Designing a minibinder against a MaoC-like protein

The target was a MaoC-like domain-containing protein from Actinomycetes, possibly one domain of a longer chain. Its site combined a β-strand, open to backbone pairing, with neighbouring helices and loops.

The target sequence: MTTTSPISVGTQLPAVARQPDATQLFIYSAAAWNAHRIHIHREQARAEGHRDLVVQGSLQGAWLADLAASWAGEHGRVRRVHFRNTGTAYVDEELTVSGEVTAVRMLPDGCTEAELALQVAGPDGVTAKGGATVVLPAGEQQ

The starting binder, 64 residues long: EEEELTITIDNGEVEIEAPDVDDLSEIALVALVSAASGNPKLAKKARKAAKRLIRRARRRRRRR

Folding the sequences together gives this model.
């Protein structure tokens, strides 16, 4: 079976919607051993100038990594992922995790290397921005 | 913040760079590598890289 979706600059990764609630933020803080109160204590978050609980930066990083890995598929791999937070993401708001191929090259072994631009965006704009380097096998599976 | 957290997975090696990561833990960094790699054999390397990063961050805080 040949692929019907060739990879080129401008290819969009399938976007993923995320909408974490307060329970999910609490569980993530516990799992990540991150006790910062702006993620789990609404009144403290508001005292620090936030409209509600703040989604952890590293949770958004994990979403970016997951999008890249899922796109690479079982036979591909992520070689590099990087991100920074550029805004604040809030509890109970819909966040879109999305990506786009920005560069493609064929490696000497016939695999394809793709550079991805990745982001998380909420109602106020981009809250995390980054990228990944992905290696896909010859014959391009998605 | 303008500074990025970067995870590199190359030839079975894991490197993690972040200039100031007060709220990142060893567990969170291992989870990020796991999400990116899908490879449980990298967990020990991810823990080692995360511990080194956290030690560097703690030294910078003591100097401040």
């Amino acid at each position: 079976m040949t692929t019907t979706s060739p990879i080129s600059v401008g290819t969009q990764l399938p976007a993923v919607a995320r909408q974490p609630d307060a329970t999910q933020l609490f569980i993530y803080s516990a799992a990540a051993w991150n006790a910062h109160r702006i993620h789990i204590h609404r009144e403290q978050a508001r005292a620090e100038g936030h409209r509600d609980l703040v989604v952890q930066g590293s949770l958004q990083g994990a979403w970016l990594a997951d999008l890249a890995a899922s796109w690479a598929g079982e036979h591909g791999r992520v070689r590099r992922v990087h991100f920074r937070n550029t805004g604040t993401a809030y509890v109970d708001e819909e966040l879109t995790v999305s990506g786009e191929v920005t560069a493609v090259r064929m490696l000497p072994d016939g695999c394809t290397e793709a550079e991805l631009a990745l982001q998380v965006a909420g109602p106020d704009g981009v809250t995390a921005k980054g990228g990944a380097t992905v290696v896909l096998p010859a014959g391009e599976q998605q | 913040e303008e500074e990025e957290l970067t995870i590199t997975i190359d030839n079975g090696e894991v490197e993690i760079e972040a200039p100031d990561v007060d709220d990142l833990s060893e567990i969170a960094l291992v989870a990020l590598v796991s999400a990116a790699s899908g490879n449980p054999k990298l967990a020990k390397k991810a823990r080692k890289a995360a511990k080194r990063l956290i030690r560097r961050a703690r030294r910078r805080r003591r100097r401040r």

At the start, binder L5, I7 and I9 paired with the backbone of target F83, V81 and R79, respectively, while binder L32 and A36 reached from a helix to target A62 and V78. Every structure and every change in binding described here was computed, not measured. Each round made one swap in the parent, the best design so far, and only an improvement replaced it.

The sequence containing L to I at position 5 was predicted to bind about as tightly as the parent. This strand residue kept its backbone hydrogen bonding and side-chain contact with target F83, as suits an exchange between greasy isomers. Binder I27 also met target A32, and binder L32 met target F83, without evident benefit.

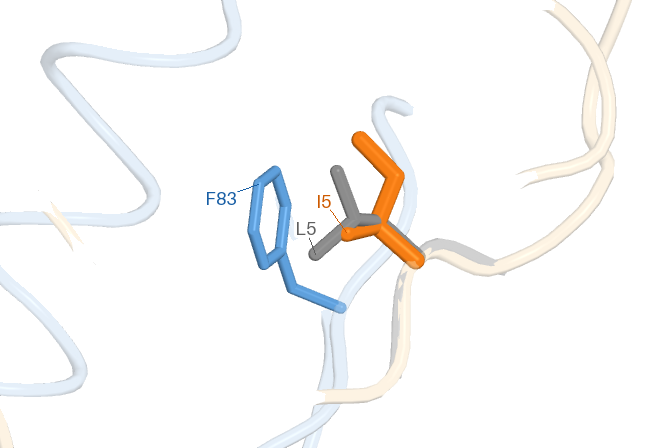
L to I at position 5 beside target F83, with the old side chain gray, the new one orange and target residues blue. Only one of the repeated predictions is pictured each time, with dashes for its possible hydrogen bonds; some don't hold up in repeat predictions, and the text doesn't count them.

For binding to the target, Y in place of I at position 7 was predicted to be detrimental. The isoleucine had lain against target V81 and paired with its backbone. The variant could not be placed reliably, so any explanation is tentative, but the ring may have been too bulky.

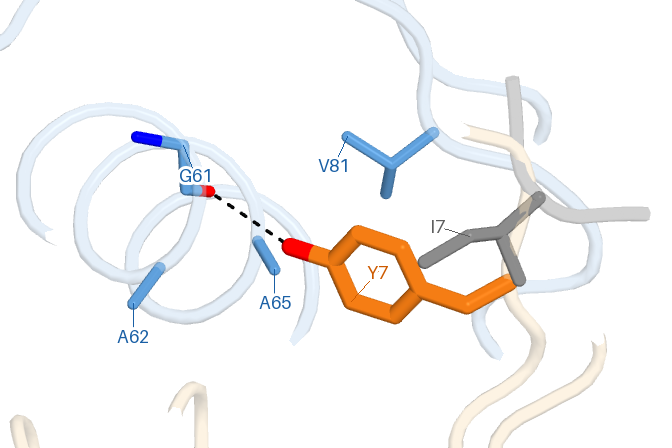
I to Y at position 7, with target G61, A62, A65 and V81.

Swapping L to V at position 24 likely made the binder neither tighter nor looser in the prediction. The leucine, in a loop, had only grazed target S58, so there was probably little to lose, although the variant's pose was uncertain.

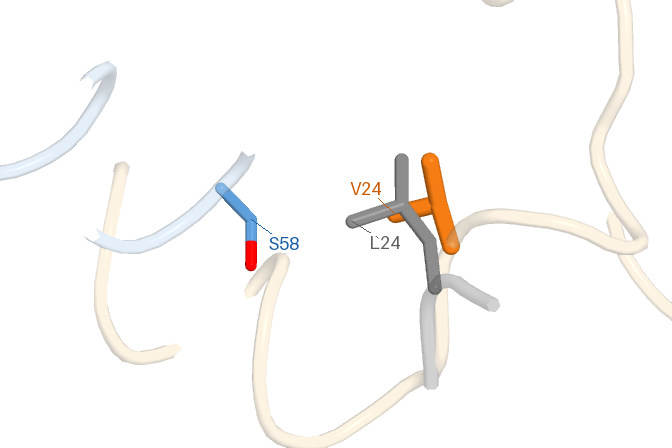
L to V at position 24, with target S58.

The sequence containing D to E at position 23 had essentially unchanged predicted binding. The aspartate in this loop had brushed target N34. The longer glutamate also reached target H36 and H39, but all these contacts were faint.

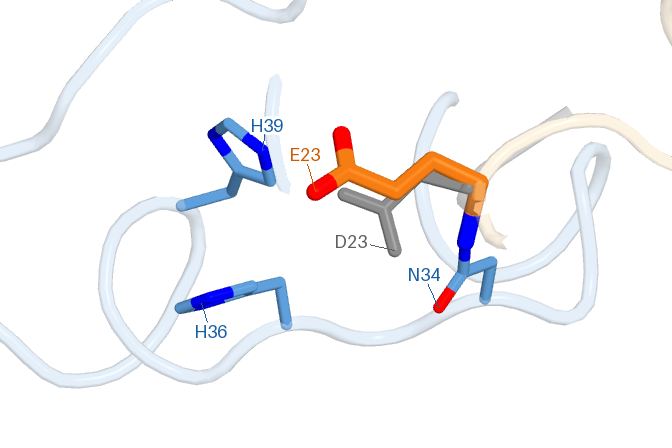
D to E at position 23, with target N34, H36 and H39.

For predicted binding, E to G at position 4 was neutral. The glutamate had hydrogen-bonded to target H82 and rested against H82, F83 and R84. No dependable pose emerged for the variant, but the outcome suggested that this side chain contributed less than its contacts implied.

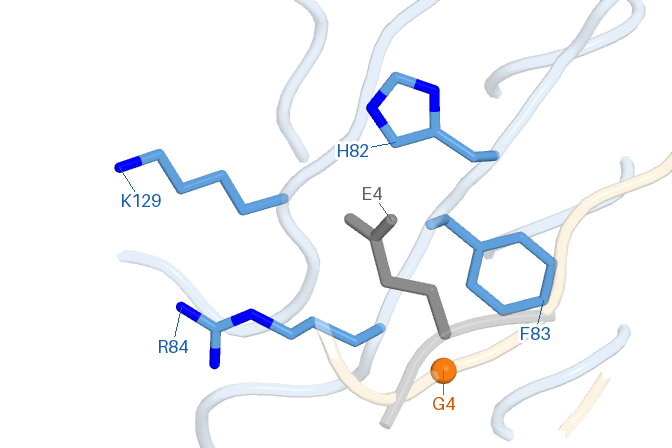
E to G at position 4, with target H82, F83, R84 and K129.

Changing L to V at position 5 left the binder about level with the parent in predicted affinity. Valine, small but hydrophobic and comfortable in strands, preserved both the pairing and the packing with target F83. Binder I27 again picked up target A32.

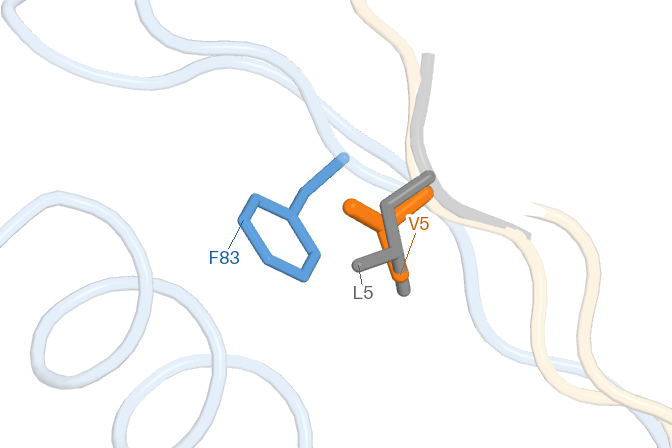
L to V at position 5, with target F83.

The sequence containing E to I at position 3 was predicted to bind more tightly, and it became the parent. The glutamate, in the loop just before the strand, had hardly reached target R84. Isoleucine settled against target G57, S58 and F83 and paired with the backbone of N85. Binder L32 gained contact with target F83, while binder E4 lost its packing against target H82 and F83. A nonpolar side chain probably suited this patch better than a charge, and helped extend the strand pairing.

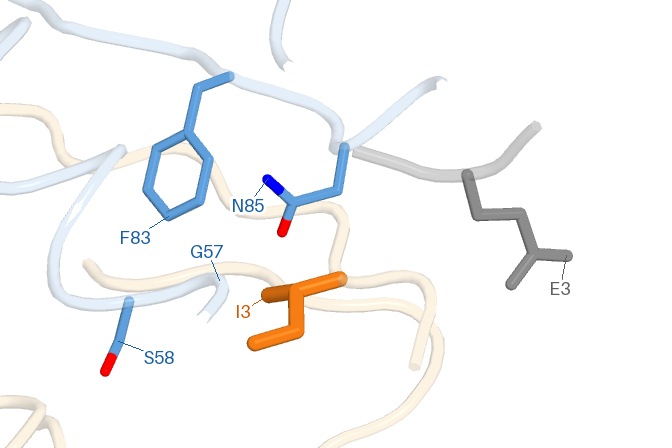
E to I at position 3, with the old binder laid onto the new pose and target G57, S58, F83 and N85.

For binding to the target, I to W at position 3 was computed to be detrimental. The isoleucine's fit against target G57, S58 and F83 gave way to an uncertain pose. Hydrophobicity alone was apparently insufficient, and the indole may have been too large.

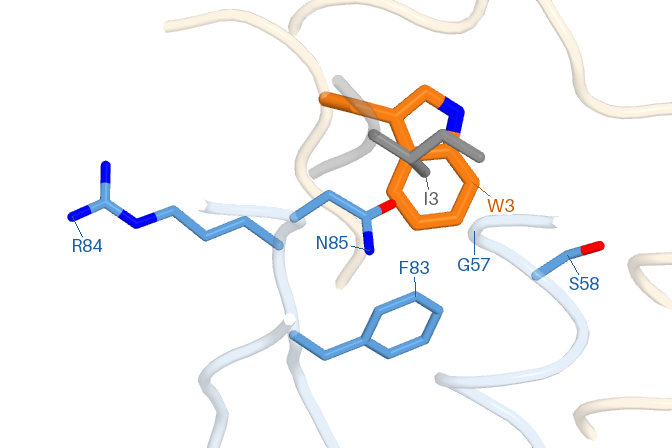
I to W at position 3, with target G57, S58, F83, R84 and N85.

Swapping A to Q at position 28 made the binder neither tighter nor looser in the model. This helix alanine had skimmed target A32 and S58, whereas glutamine pressed against A32 and hydrogen-bonded to S58. A new hydrogen bond can merely replace one with water, which may explain the lack of gain.

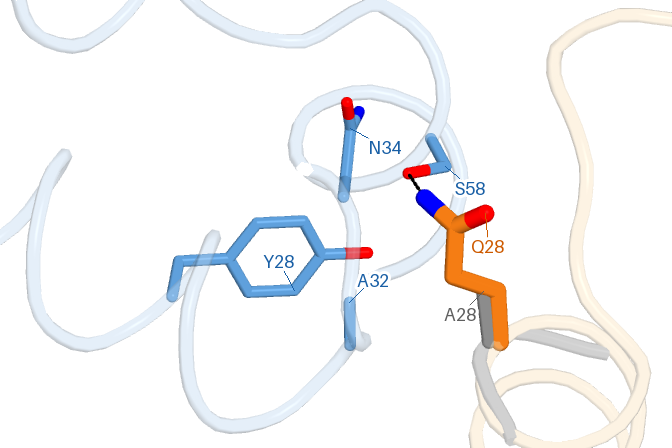
A to Q at position 28, with target Y28, A32, N34 and S58.

The sequence containing I to V at position 7 was predicted to bind more loosely. Valine kept the backbone pairing with target V81 but lost the side-chain contact, and binder I3 lost touch with target S58. One carbon shorter, it seemed unable to fill the space that isoleucine had occupied.

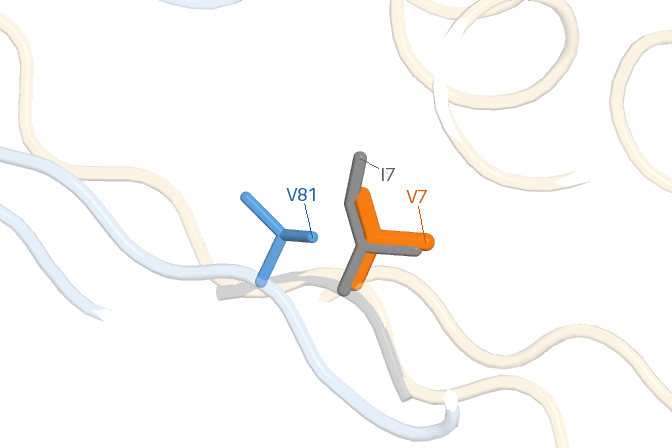
I to V at position 7, with target V81.

For predicted binding, L to N at position 5 was strongly detrimental. Leucine had both paired with and leaned on target F83, and the variant had no trustworthy pose. Since isoleucine and valine had been tolerated in the earlier parent, the likely problem was a polar amide, also a poor strand former, beside the aromatic ring.

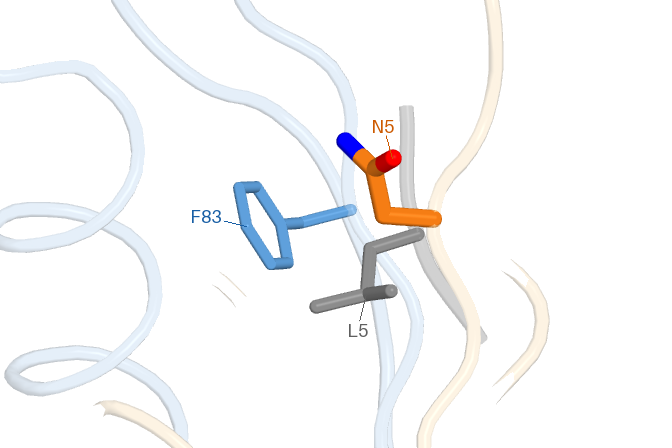
L to N at position 5, with target F83.

Changing I to Y at position 7, this time in the parent carrying I3, made the binder much looser in the prediction. Where isoleucine had fitted against target V81, tyrosine again left the pose unresolved. Together with the valine result, this suggested a narrow tolerance for size.

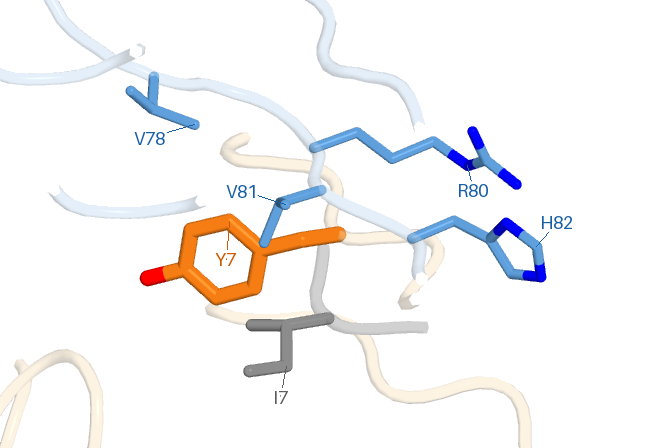
I to Y at position 7, with the variant laid onto the earlier design's pose and target V78, R80, V81 and H82.

The sequence containing A to R at position 31 was predicted to bind far more tightly, and it became the parent. The binder's alanine, in the helix, had made no consistent contact, whereas arginine reached the target's own A31. Its long, flexible stem could plausibly cover that small side chain while leaving the charge in water. No salt bridge appeared, and the new contact alone hardly explained so large a gain.

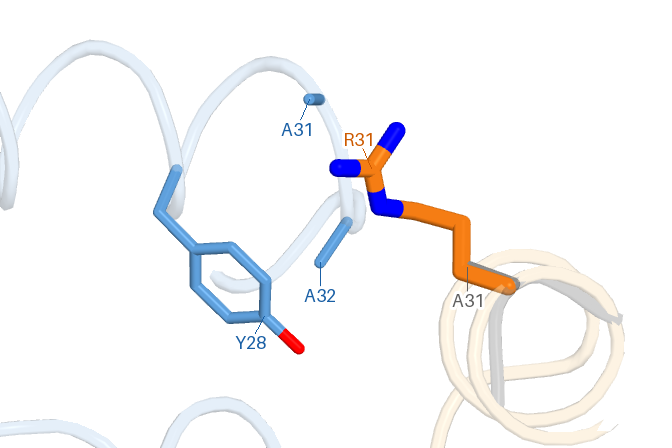
A to R at binder position 31, with target Y28, A31 and A32.

For binding to the target, R to W at position 31 was predicted to be highly detrimental. Tryptophan touched target A31 just as arginine had, so the contacts did not account for the loss. Arginine's flexibility or charge may have mattered more than simply reaching the surface.

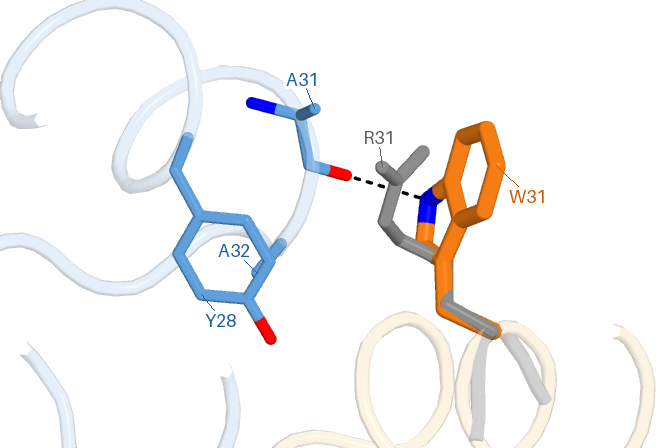
R to W at binder position 31, with target Y28, A31 and A32.

Swapping L to K at position 24 made the binder far looser by prediction. Leucine's faint contact with target S58 gave way to equally faint ones with A32 and W33. Binder E1 and S25 also lost their hydrogen bonds to the backbone of target G57 and A32, respectively. As valine had been tolerated earlier, the long, charged lysine may have unsettled this loop and shifted the binder.

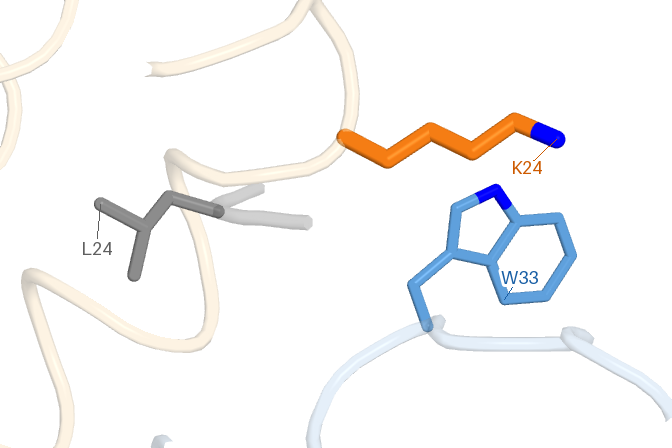
L to K at position 24, with the old binder laid onto the new pose and target W33.

The sequence containing I to S at position 7 was expected to bind much more loosely. Its pose was unreliable, but a small polar serine could hardly reproduce isoleucine's nonpolar contact with target V81. That agreed with the loss already seen on shortening this side chain.

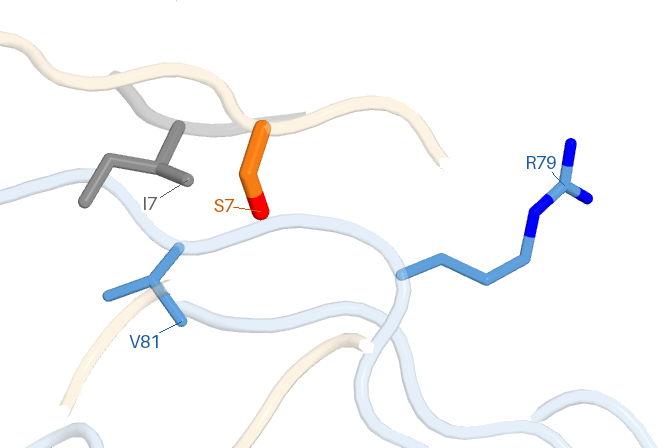
I to S at position 7, with target R79 and V81.

For predicted binding, I to Q at position 27 was beneficial, and this sequence became the parent. Both side chains lay against target A32 and W33 from the binder's helix, so the contacts left the gain unexplained. Glutamine may have offered similar packing with a tip better suited to a partly exposed spot.

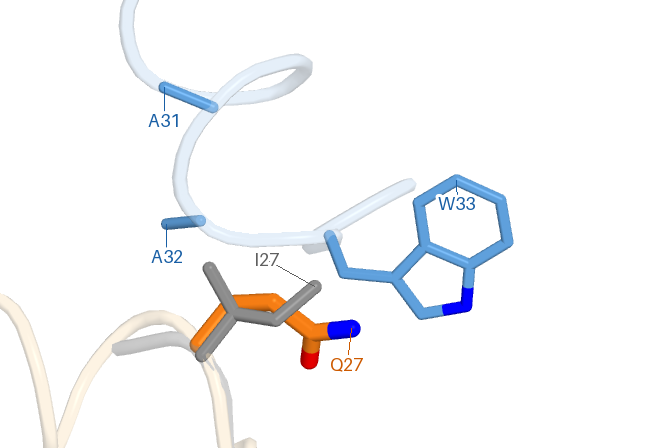
I to Q at position 27, with target A31, A32 and W33.

Changing D to E at position 10 left predicted affinity much as it was. Either acidic side chain rested against target R79 from the binder's strand, so the extra length apparently mattered little. A new hydrogen bond from binder D23 to target H36 brought no clear advantage.

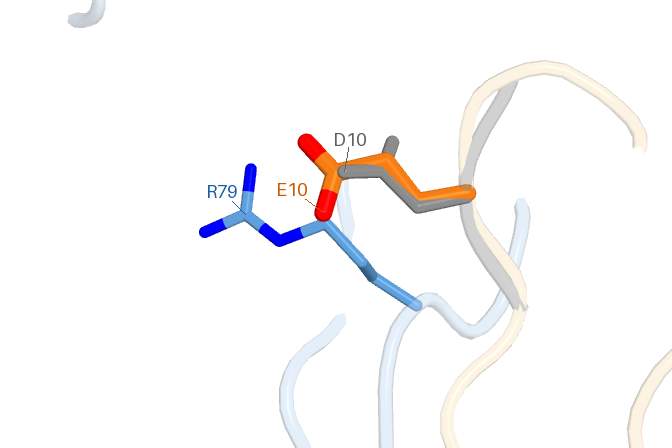
D to E at position 10, with target R79.

The best design overall carried E to I at position 3, A to R at position 31 and I to Q at position 27. It was predicted to bind far better than the starting design, with a confidently modelled interface.

The final sequence: EEIELTITIDNGEVEIEAPDVDDLSEQALVRLVSAASGNPKLAKKARKAAKRLIRRARRRRRRR

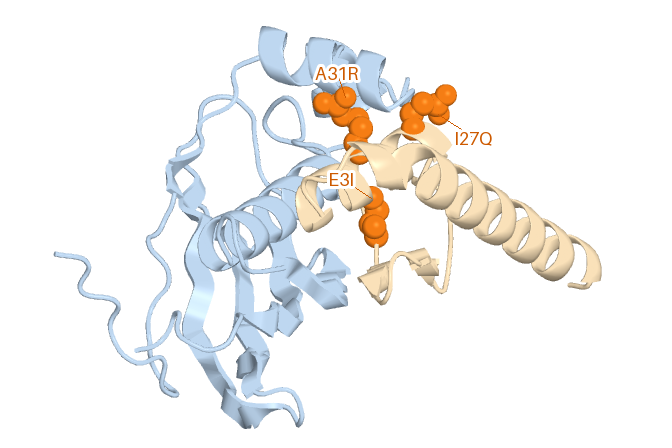
The whole final complex, with the target pale blue, the binder pale orange and side chains that differ from the start as orange spheres.

For this target, the predictions favored a binder strand paired along target R79, V81, F83 and N85 through binder positions 9, 7, 5 and 3. Position 7 was demanding, preferring isoleucine to smaller or aromatic replacements. Position 5 accepted leucine, isoleucine or valine, but not asparagine. Position 3 did best with a medium-sized hydrophobic side chain against target G57, S58 and F83, rather than glutamate or tryptophan.

In the binder's helix, the predictions favored long, flexible side chains with polar ends: arginine at position 31 against target A31, and glutamine at position 27 against target A32 and W33. Binder L32 and A35 supplied nonpolar contact around target A62, and binder S25 hydrogen-bonded to the backbone of target A32, though none of these was varied. The swaps tried at binder positions 4, 10, 23 and 28 mattered little. What the predictions argued against was large aromatic rings at binder positions 3, 7 and 31, small polar residues at 5 and 7, and lysine at 24.